Mutating a minibinder against a head-tail adaptor protein

The target is the head-tail adaptor protein from Planctomycetaceae.

Target sequence: MARVRAGKLDRRITIEKPIKEADASGQKITSWQQHCRTWAAIMPLTGSEQLKDNRQVSEDVRWIITVRYNTLNSQVAADMRIQHAGRTLSIQSAIDVDDRHEQIEITALERK

Starting binder sequence: SEEEALEREKRDAKGAVDDFLRALAREREPSEEKRRRLRELIRKLRRLREQVEYNPQSFQAQYQALMDEYDRINQ

Structure prediction before any mutation:
């Protein structure tokens, strides 16, 4: 994957981590806590998939989100989620691009 | 090593400030009031960038506060 130019990190996102708690009533509840806010490049993939295939992939919208490598962003994991422009995106993977500690590429799905 | 980790932390902090500064430079046609407030924010970011060499441990709190300030400028 080619490295995203730094000038393209111009969208604000909030990355959230899950907090799992249970009470004596036996209900397990996931709540969400802000992990960090950061600048990102955001690319949706839905259009190109729809154009290439007769089979509809309409239930999920896939997003590629690129952020700068730093202490907080390097802690991003697949159980976290992204809030952007009123959308909630479920993180599927986070990869240190080329192991260079420069950029992290996040693949996420839009919840329906 | 501890020295390498500290230098990486400083590099990452400066890079985060540079991201913020580049995003602010792309602000299109701000009102006079917003432009003035953005210039103040830019000065704070540049000072924060310089302070990283001397006090890297306070960086994240200050950086997130400046992001909060930007949110208030944008409503």
């Amino acid at each position: 994957m080619a490295r995203v130019r730094a000038g393209k990190l111009d969208r604000r996102i909030t990355i959230e981590k899950p907090i799992k708690e249970a009470d004596a009533s036996g209900q397990k509840i996931t709540s969400w806590q802000q992990h960090c806010r950061t600048w990102a490049a955001i690319m949706p993939l839905t259009g190109s998939e729809q154009l290439k295939d007769n089979r509809q992939v309409s239930e999920d919208v896939r997003w590629i989100i690129t952020v700068r490598y730093n202490t907080l962003n390097s802690q991003v994991a697949a159980d976290m989620r992204i809030q952007h422009a009123g959308r909630t995106l479920s993180i599927q993977s986070a990869i240190d691009v080329d192991d260079r500690h420069e950029q992290i590429e996040i693949t996420a799905l839009e919840r329906k | 090593s501890e020295e390498e980790a500290l230098e990486r932390e400083k590099r990452d902090a400066k890079g985060a400030v540079d991201d913020f500064l580049r995003a602010l430079a792309r602000e299109r046609e701000p009102s006079e009031e917003k432009r003035r407030r953005l210039r103040e924010l830019i000065r704070k970011l540049r000072r924060l960038r310089e302070q990283v060499e001397y006090n890297p441990q306070s960086f994240q709190a200050q950086y997130q506060a400046l992001m909060d300030e930007y949110d208030r400028i944008n409503q």

All structures and changes in binding described here are computed predictions, not measurements.

The first mutant, M67Y, replaces a methionine in the binder's third helix with tyrosine. The starting design cannot be placed reliably on the target, so Met67 has no known partners. The modelled interaction gets weaker. The mutant's placement is also uncertain, and the starting sequence remains the working design.

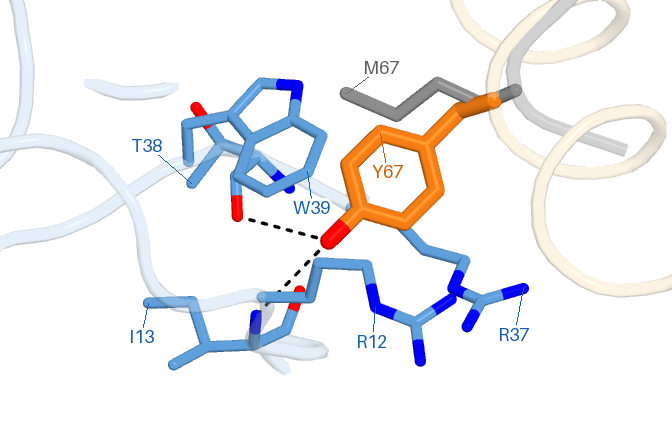
M67Y near target Arg12, Ile13, Arg37, Thr38 and Trp39, with the old side chain gray, the new one orange and target residues blue. In every panel, a dashed line is a polar contact in that particular model; the discussion ignores those that don't recur across predictions.

F20W enlarges a phenylalanine in helix 1, its contacts likewise unknown, to tryptophan. This weakens the modelled interaction. The larger ring may fit less well, but there is no dependable pose to show it.

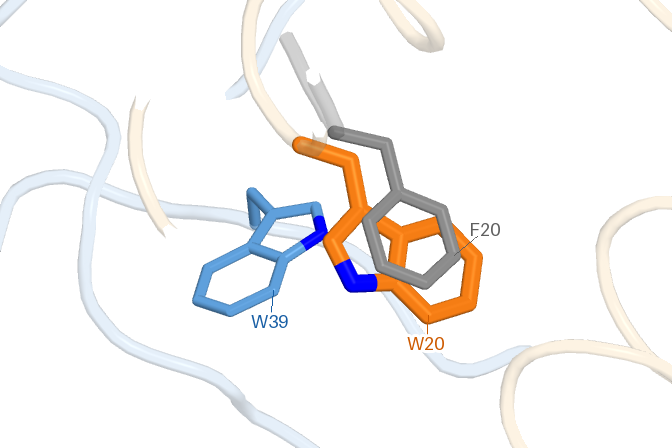
F20W beside target Trp39.

R8H and G15T come together in helix 1, exchanging arginine for histidine and glycine for threonine. The pair gives a weaker modelled interaction. Contacts are unresolved before and after, and neither mutation can be blamed alone.

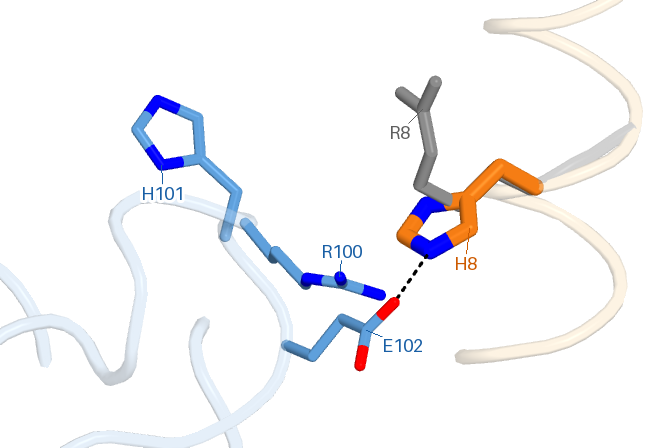
R8H near target Arg100, His101 and Glu102, with the old binder laid onto the new pose.

F20L trades the binder's Phe20 for leucine, which is hydrophobic but not aromatic. Predicted binding weakens. Losing the flat ring could matter, although the binding geometry stays uncertain.

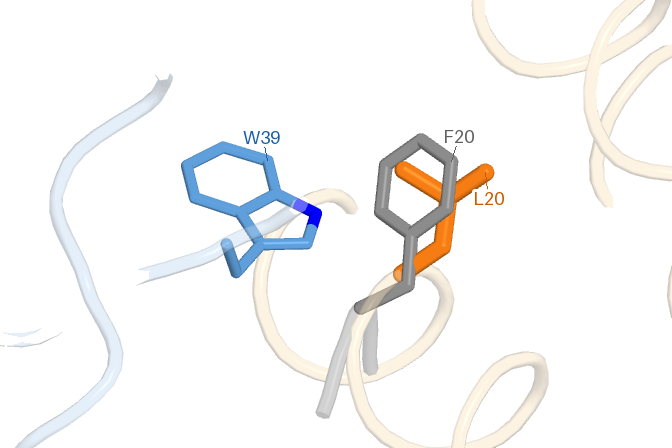
F20L beside target Trp39.

In helix 3, Q64W replaces glutamine with a bulky aromatic residue, while D71E lengthens an acidic side chain. The modelled interaction comes out weaker. No trustworthy contacts explain why, and the two effects cannot be separated.

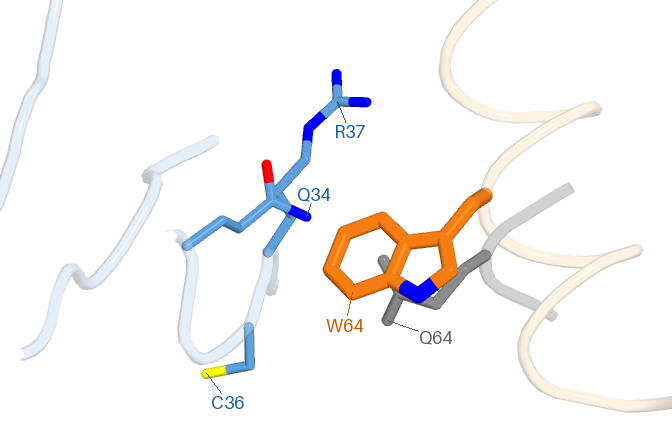
Q64W with target Gln34, Cys36 and Arg37.

F20M puts a flexible methionine in place of the binder's Phe20. The modelled interaction again weakens, with no reliable pose. Together with tryptophan and leucine, this suggests that hydrophobicity alone is not enough here.

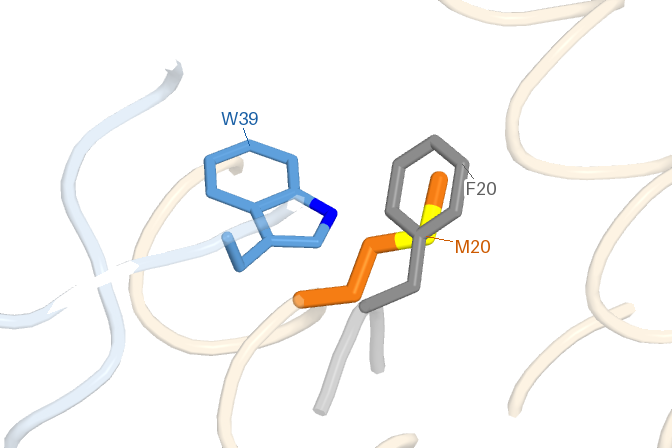
F20M beside target Trp39.

A16P swaps an alanine in helix 1 for proline. The result is a weaker modelled interaction, still without a clear placement. Proline lacks the backbone NH that helical hydrogen bonding needs, so it may disturb the helix.

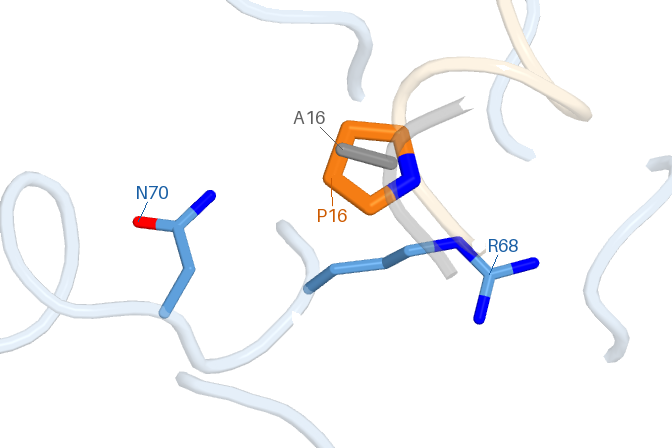
A16P near target Arg68 and Asn70.

Y63F removes the hydroxyl from the binder's Tyr63 in helix 3. Predicted binding gets weaker. The hydroxyl presumably contributes something, but neither structure is certain enough to identify a partner.

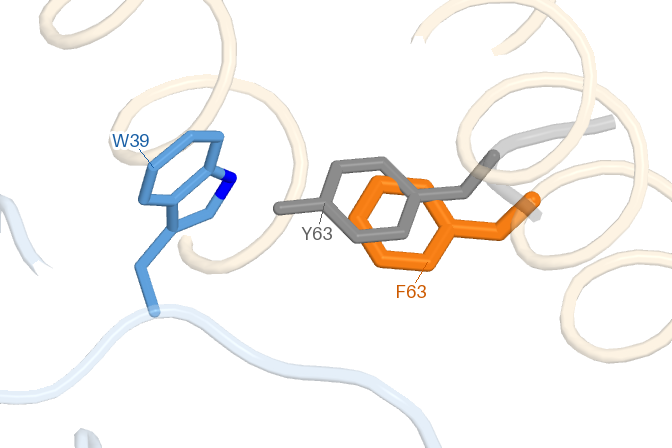
Y63F beside target Trp39.

Q64E, also made on the starting sequence, turns Gln64, whose contacts are unknown, into a glutamate of similar size. The modelled interaction gets stronger, and this mutant becomes the working design. There is now a credible pose: Glu64 hydrogen bonds to target Gln34 and makes both a salt bridge and a backbone hydrogen bond with target Arg37. Placing a negative charge by that arginine probably helps.

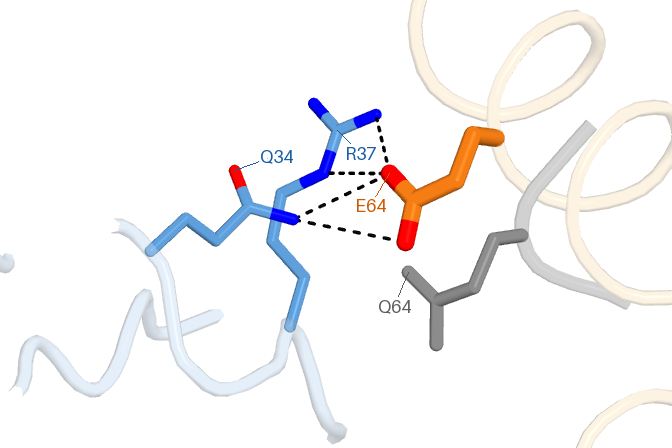
Q64E with target Gln34 and Arg37.

A23M lengthens the binder's Ala23, which rests against target Trp39 from helix 1. The modelled interaction weakens, so alanine stays. Met23 reaches target Asp10 as well as Trp39, and target Arg12 gains a backbone hydrogen bond from binder Met67 and a salt bridge with binder Asp68. However, binder Asp19 leaves Trp39 and binder Glu64 loses its salt bridge to target Arg37. The long side chain may shift the binder at a net cost.

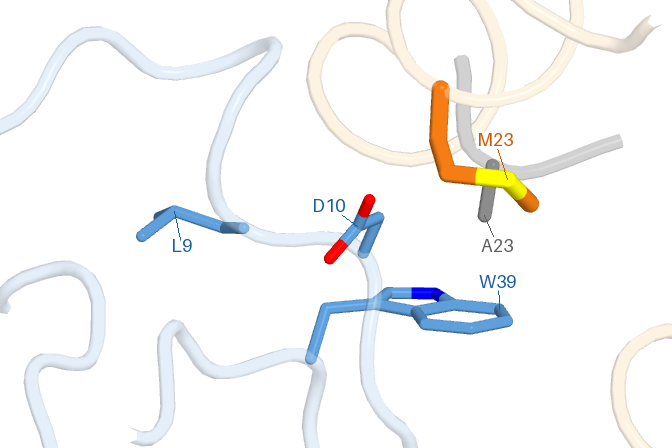
A23M with target Leu9, Asp10 and Trp39.

A23V replaces the same alanine, next to target Trp39, with a short, branched valine. This strengthens the modelled interaction and is carried forward. Val23 also touches target Asp10 and Trp39. Binder Met67 gains a backbone hydrogen bond to target Arg12, while binder Glu64 loses its own to target Arg37 but keeps the salt bridge. Valine seems to fill the space with less disturbance than methionine.

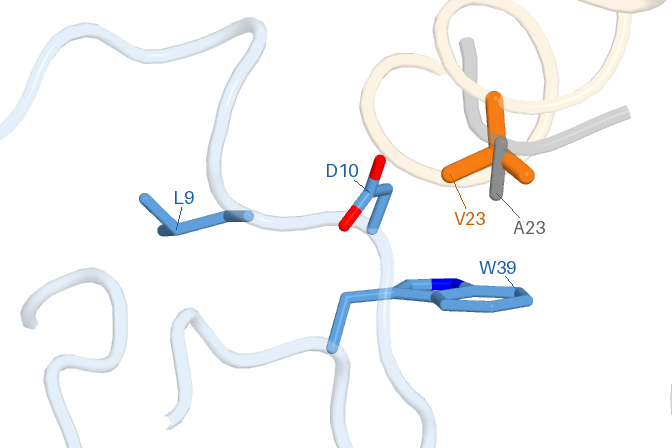
A23V with target Leu9, Asp10 and Trp39.

F20Y adds a hydroxyl to the binder's Phe20, now seen lying against target Trp39. The modelled interaction is weaker, and phenylalanine is retained. Tyr20 meets the same tryptophan, so the contacts do not explain the difference.

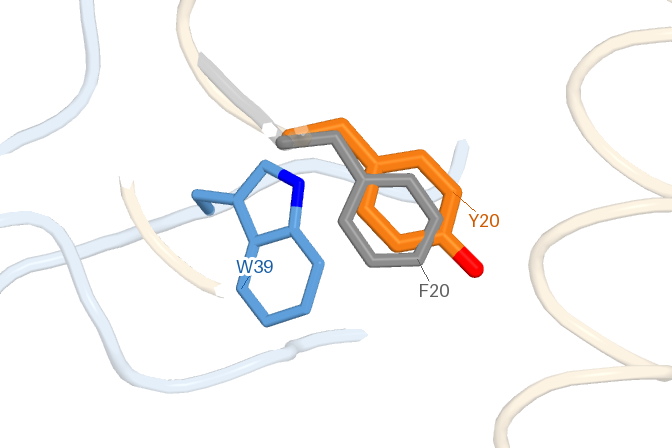
F20Y beside target Trp39.

G15L gives a side chain to the binder's Gly15, which only grazes target Arg68. The modelled interaction becomes much stronger, and the mutation joins the working design. Leu15 packs against Arg68, and binder Glu64 recovers its backbone hydrogen bond to target Arg37. Meanwhile, binder Asp12 loses its hydrogen bonds to target Thr71, and binder Tyr70 parts from target Trp39. Leucine probably covers the arginine's hydrocarbon stem, and it favors a helix more than either glycine or the threonine tried earlier.

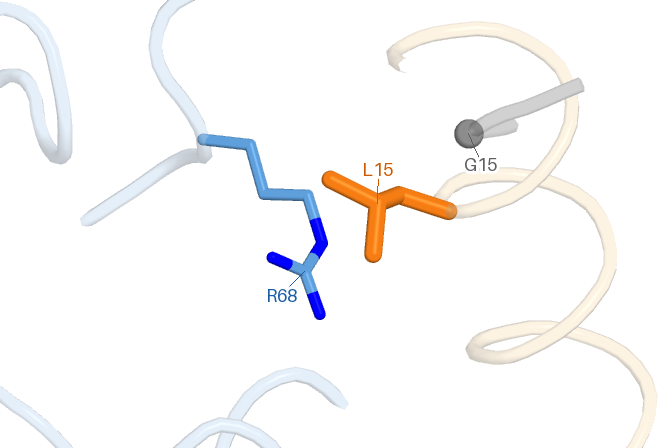
G15L beside target Arg68.

D12V and F20K alter two residues of helix 1: Asp12, which contacts target Asn70, and Phe20, which contacts target Trp39. Predicted binding weakens sharply, and both mutations are dropped. The binder can no longer be placed reliably. Replacing the ring with a charged lysine is a plausible cause, given the other results at position 20, but D12V may contribute too.

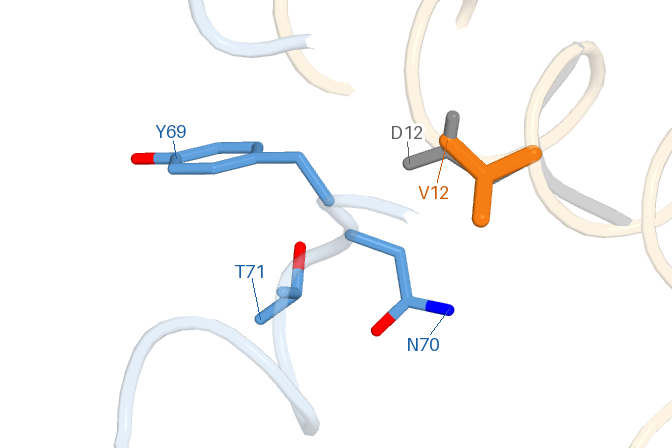
D12V near target Tyr69, Asn70 and Thr71, with the mutant laid onto the earlier design's pose.

A16P is now made on the current working design, where Ala16 lightly brushes target Trp39. The modelled interaction gets much weaker, so Ala16 stays. Proline touches Trp39 just as lightly, and binder Met67 gains contact with that ring. These contacts do not account for the loss; strain in helix 1 would fit both proline results.

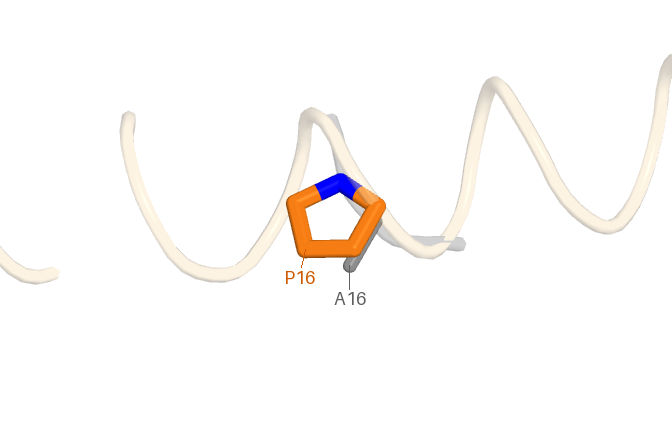
A16P, with no target residue close enough to be drawn.

Y63N substitutes asparagine for the binder's Tyr63, which hydrogen bonds to target Trp39. A much weaker modelled interaction follows, and tyrosine is kept. Asn63 makes no lasting target contact, and binder Glu64 loses its backbone hydrogen bond to target Arg37. Binder Asp12 regains its bonds to target Thr71 and binder Met67 meets Trp39, without making up the loss. Asparagine is probably too short to reach, whereas the earlier phenylalanine lacked the hydroxyl.

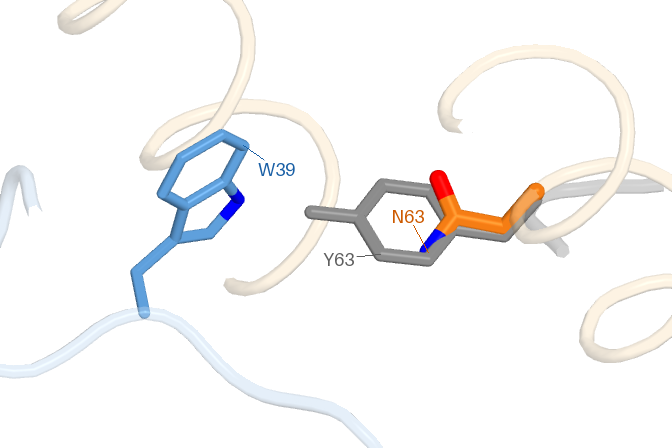
Y63N beside target Trp39.

E64F and M67F put two phenylalanines on helix 3. Beforehand, Glu64 has its salt bridge and backbone hydrogen bond with target Arg37, while Met67 lies against target Arg12 and Arg37 and makes a backbone hydrogen bond to Arg12. The modelled interaction gets stronger, and both mutations are kept. Phe64 packs against target Cys36, Arg37 and Leu72, and Phe67 against target Arg12, Arg37, Thr38 and Trp39. Binder Gln60 now reaches Leu72 and binder Tyr70 reaches Arg12 and Trp39, though binder Tyr63 loses its hydrogen bond. Broader packing seems to outweigh the lost polar bonds, but neither mutation can be credited alone.

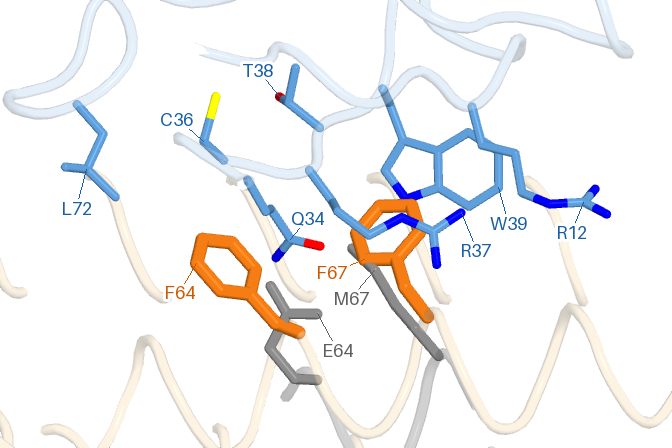
E64F and M67F with target Arg12, Gln34, Cys36, Arg37, Thr38, Trp39 and Leu72.

This last mutant is the best design overall, carrying G15L, A23V, Q64F and M67F relative to the start. Its modelled interaction is much stronger than the starting design's, and its interface is predicted with confidence.

Final binder sequence: SEEEALEREKRDAKLAVDDFLRVLAREREPSEEKRRRLRELIRKLRRLREQVEYNPQSFQAQYFALFDEYDRINQ

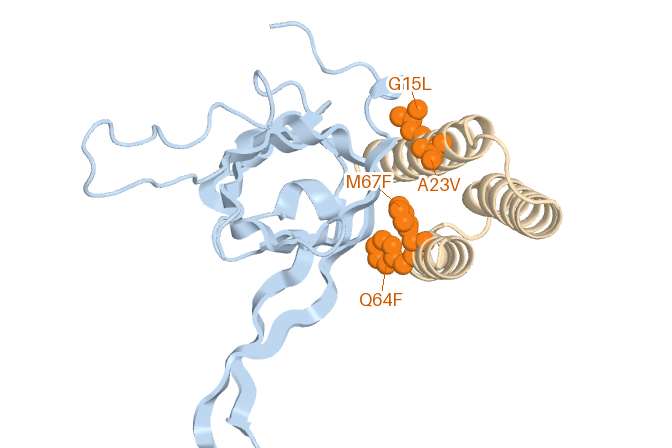
The whole final complex, with the target pale blue, the binder pale orange and side chains that differ from the start as orange spheres.

For this target, the predictions favor hydrophobic side chains around its Trp39 and along its Arg12, Arg37 and Arg68. On binder helix 1, that means leucine at 15 against Arg68, phenylalanine at 20 against Trp39, and a compact valine at 23 against target Asp10 and Trp39. On helix 3, they favor the phenylalanine pair at 64 and 67, with Tyr70 packing alongside. Tyrosine is also preferred at binder position 63, although it was tested only before that pair arrived.

Charged binder residues complete the modelled interface. Asp19 pairs with target Arg68, Asp68 with target Arg37, and Asp71 with target Arg12 and Arg37, while binder Arg22 and Arg26 hydrogen bond to the backbone of target Ala6 and Gly7, respectively. None was mutated alone, so their importance is inferred from the structure. The predictions argue against proline at binder position 16, a long methionine at 23, phenylalanine or asparagine at 63, and every replacement tried for Phe20.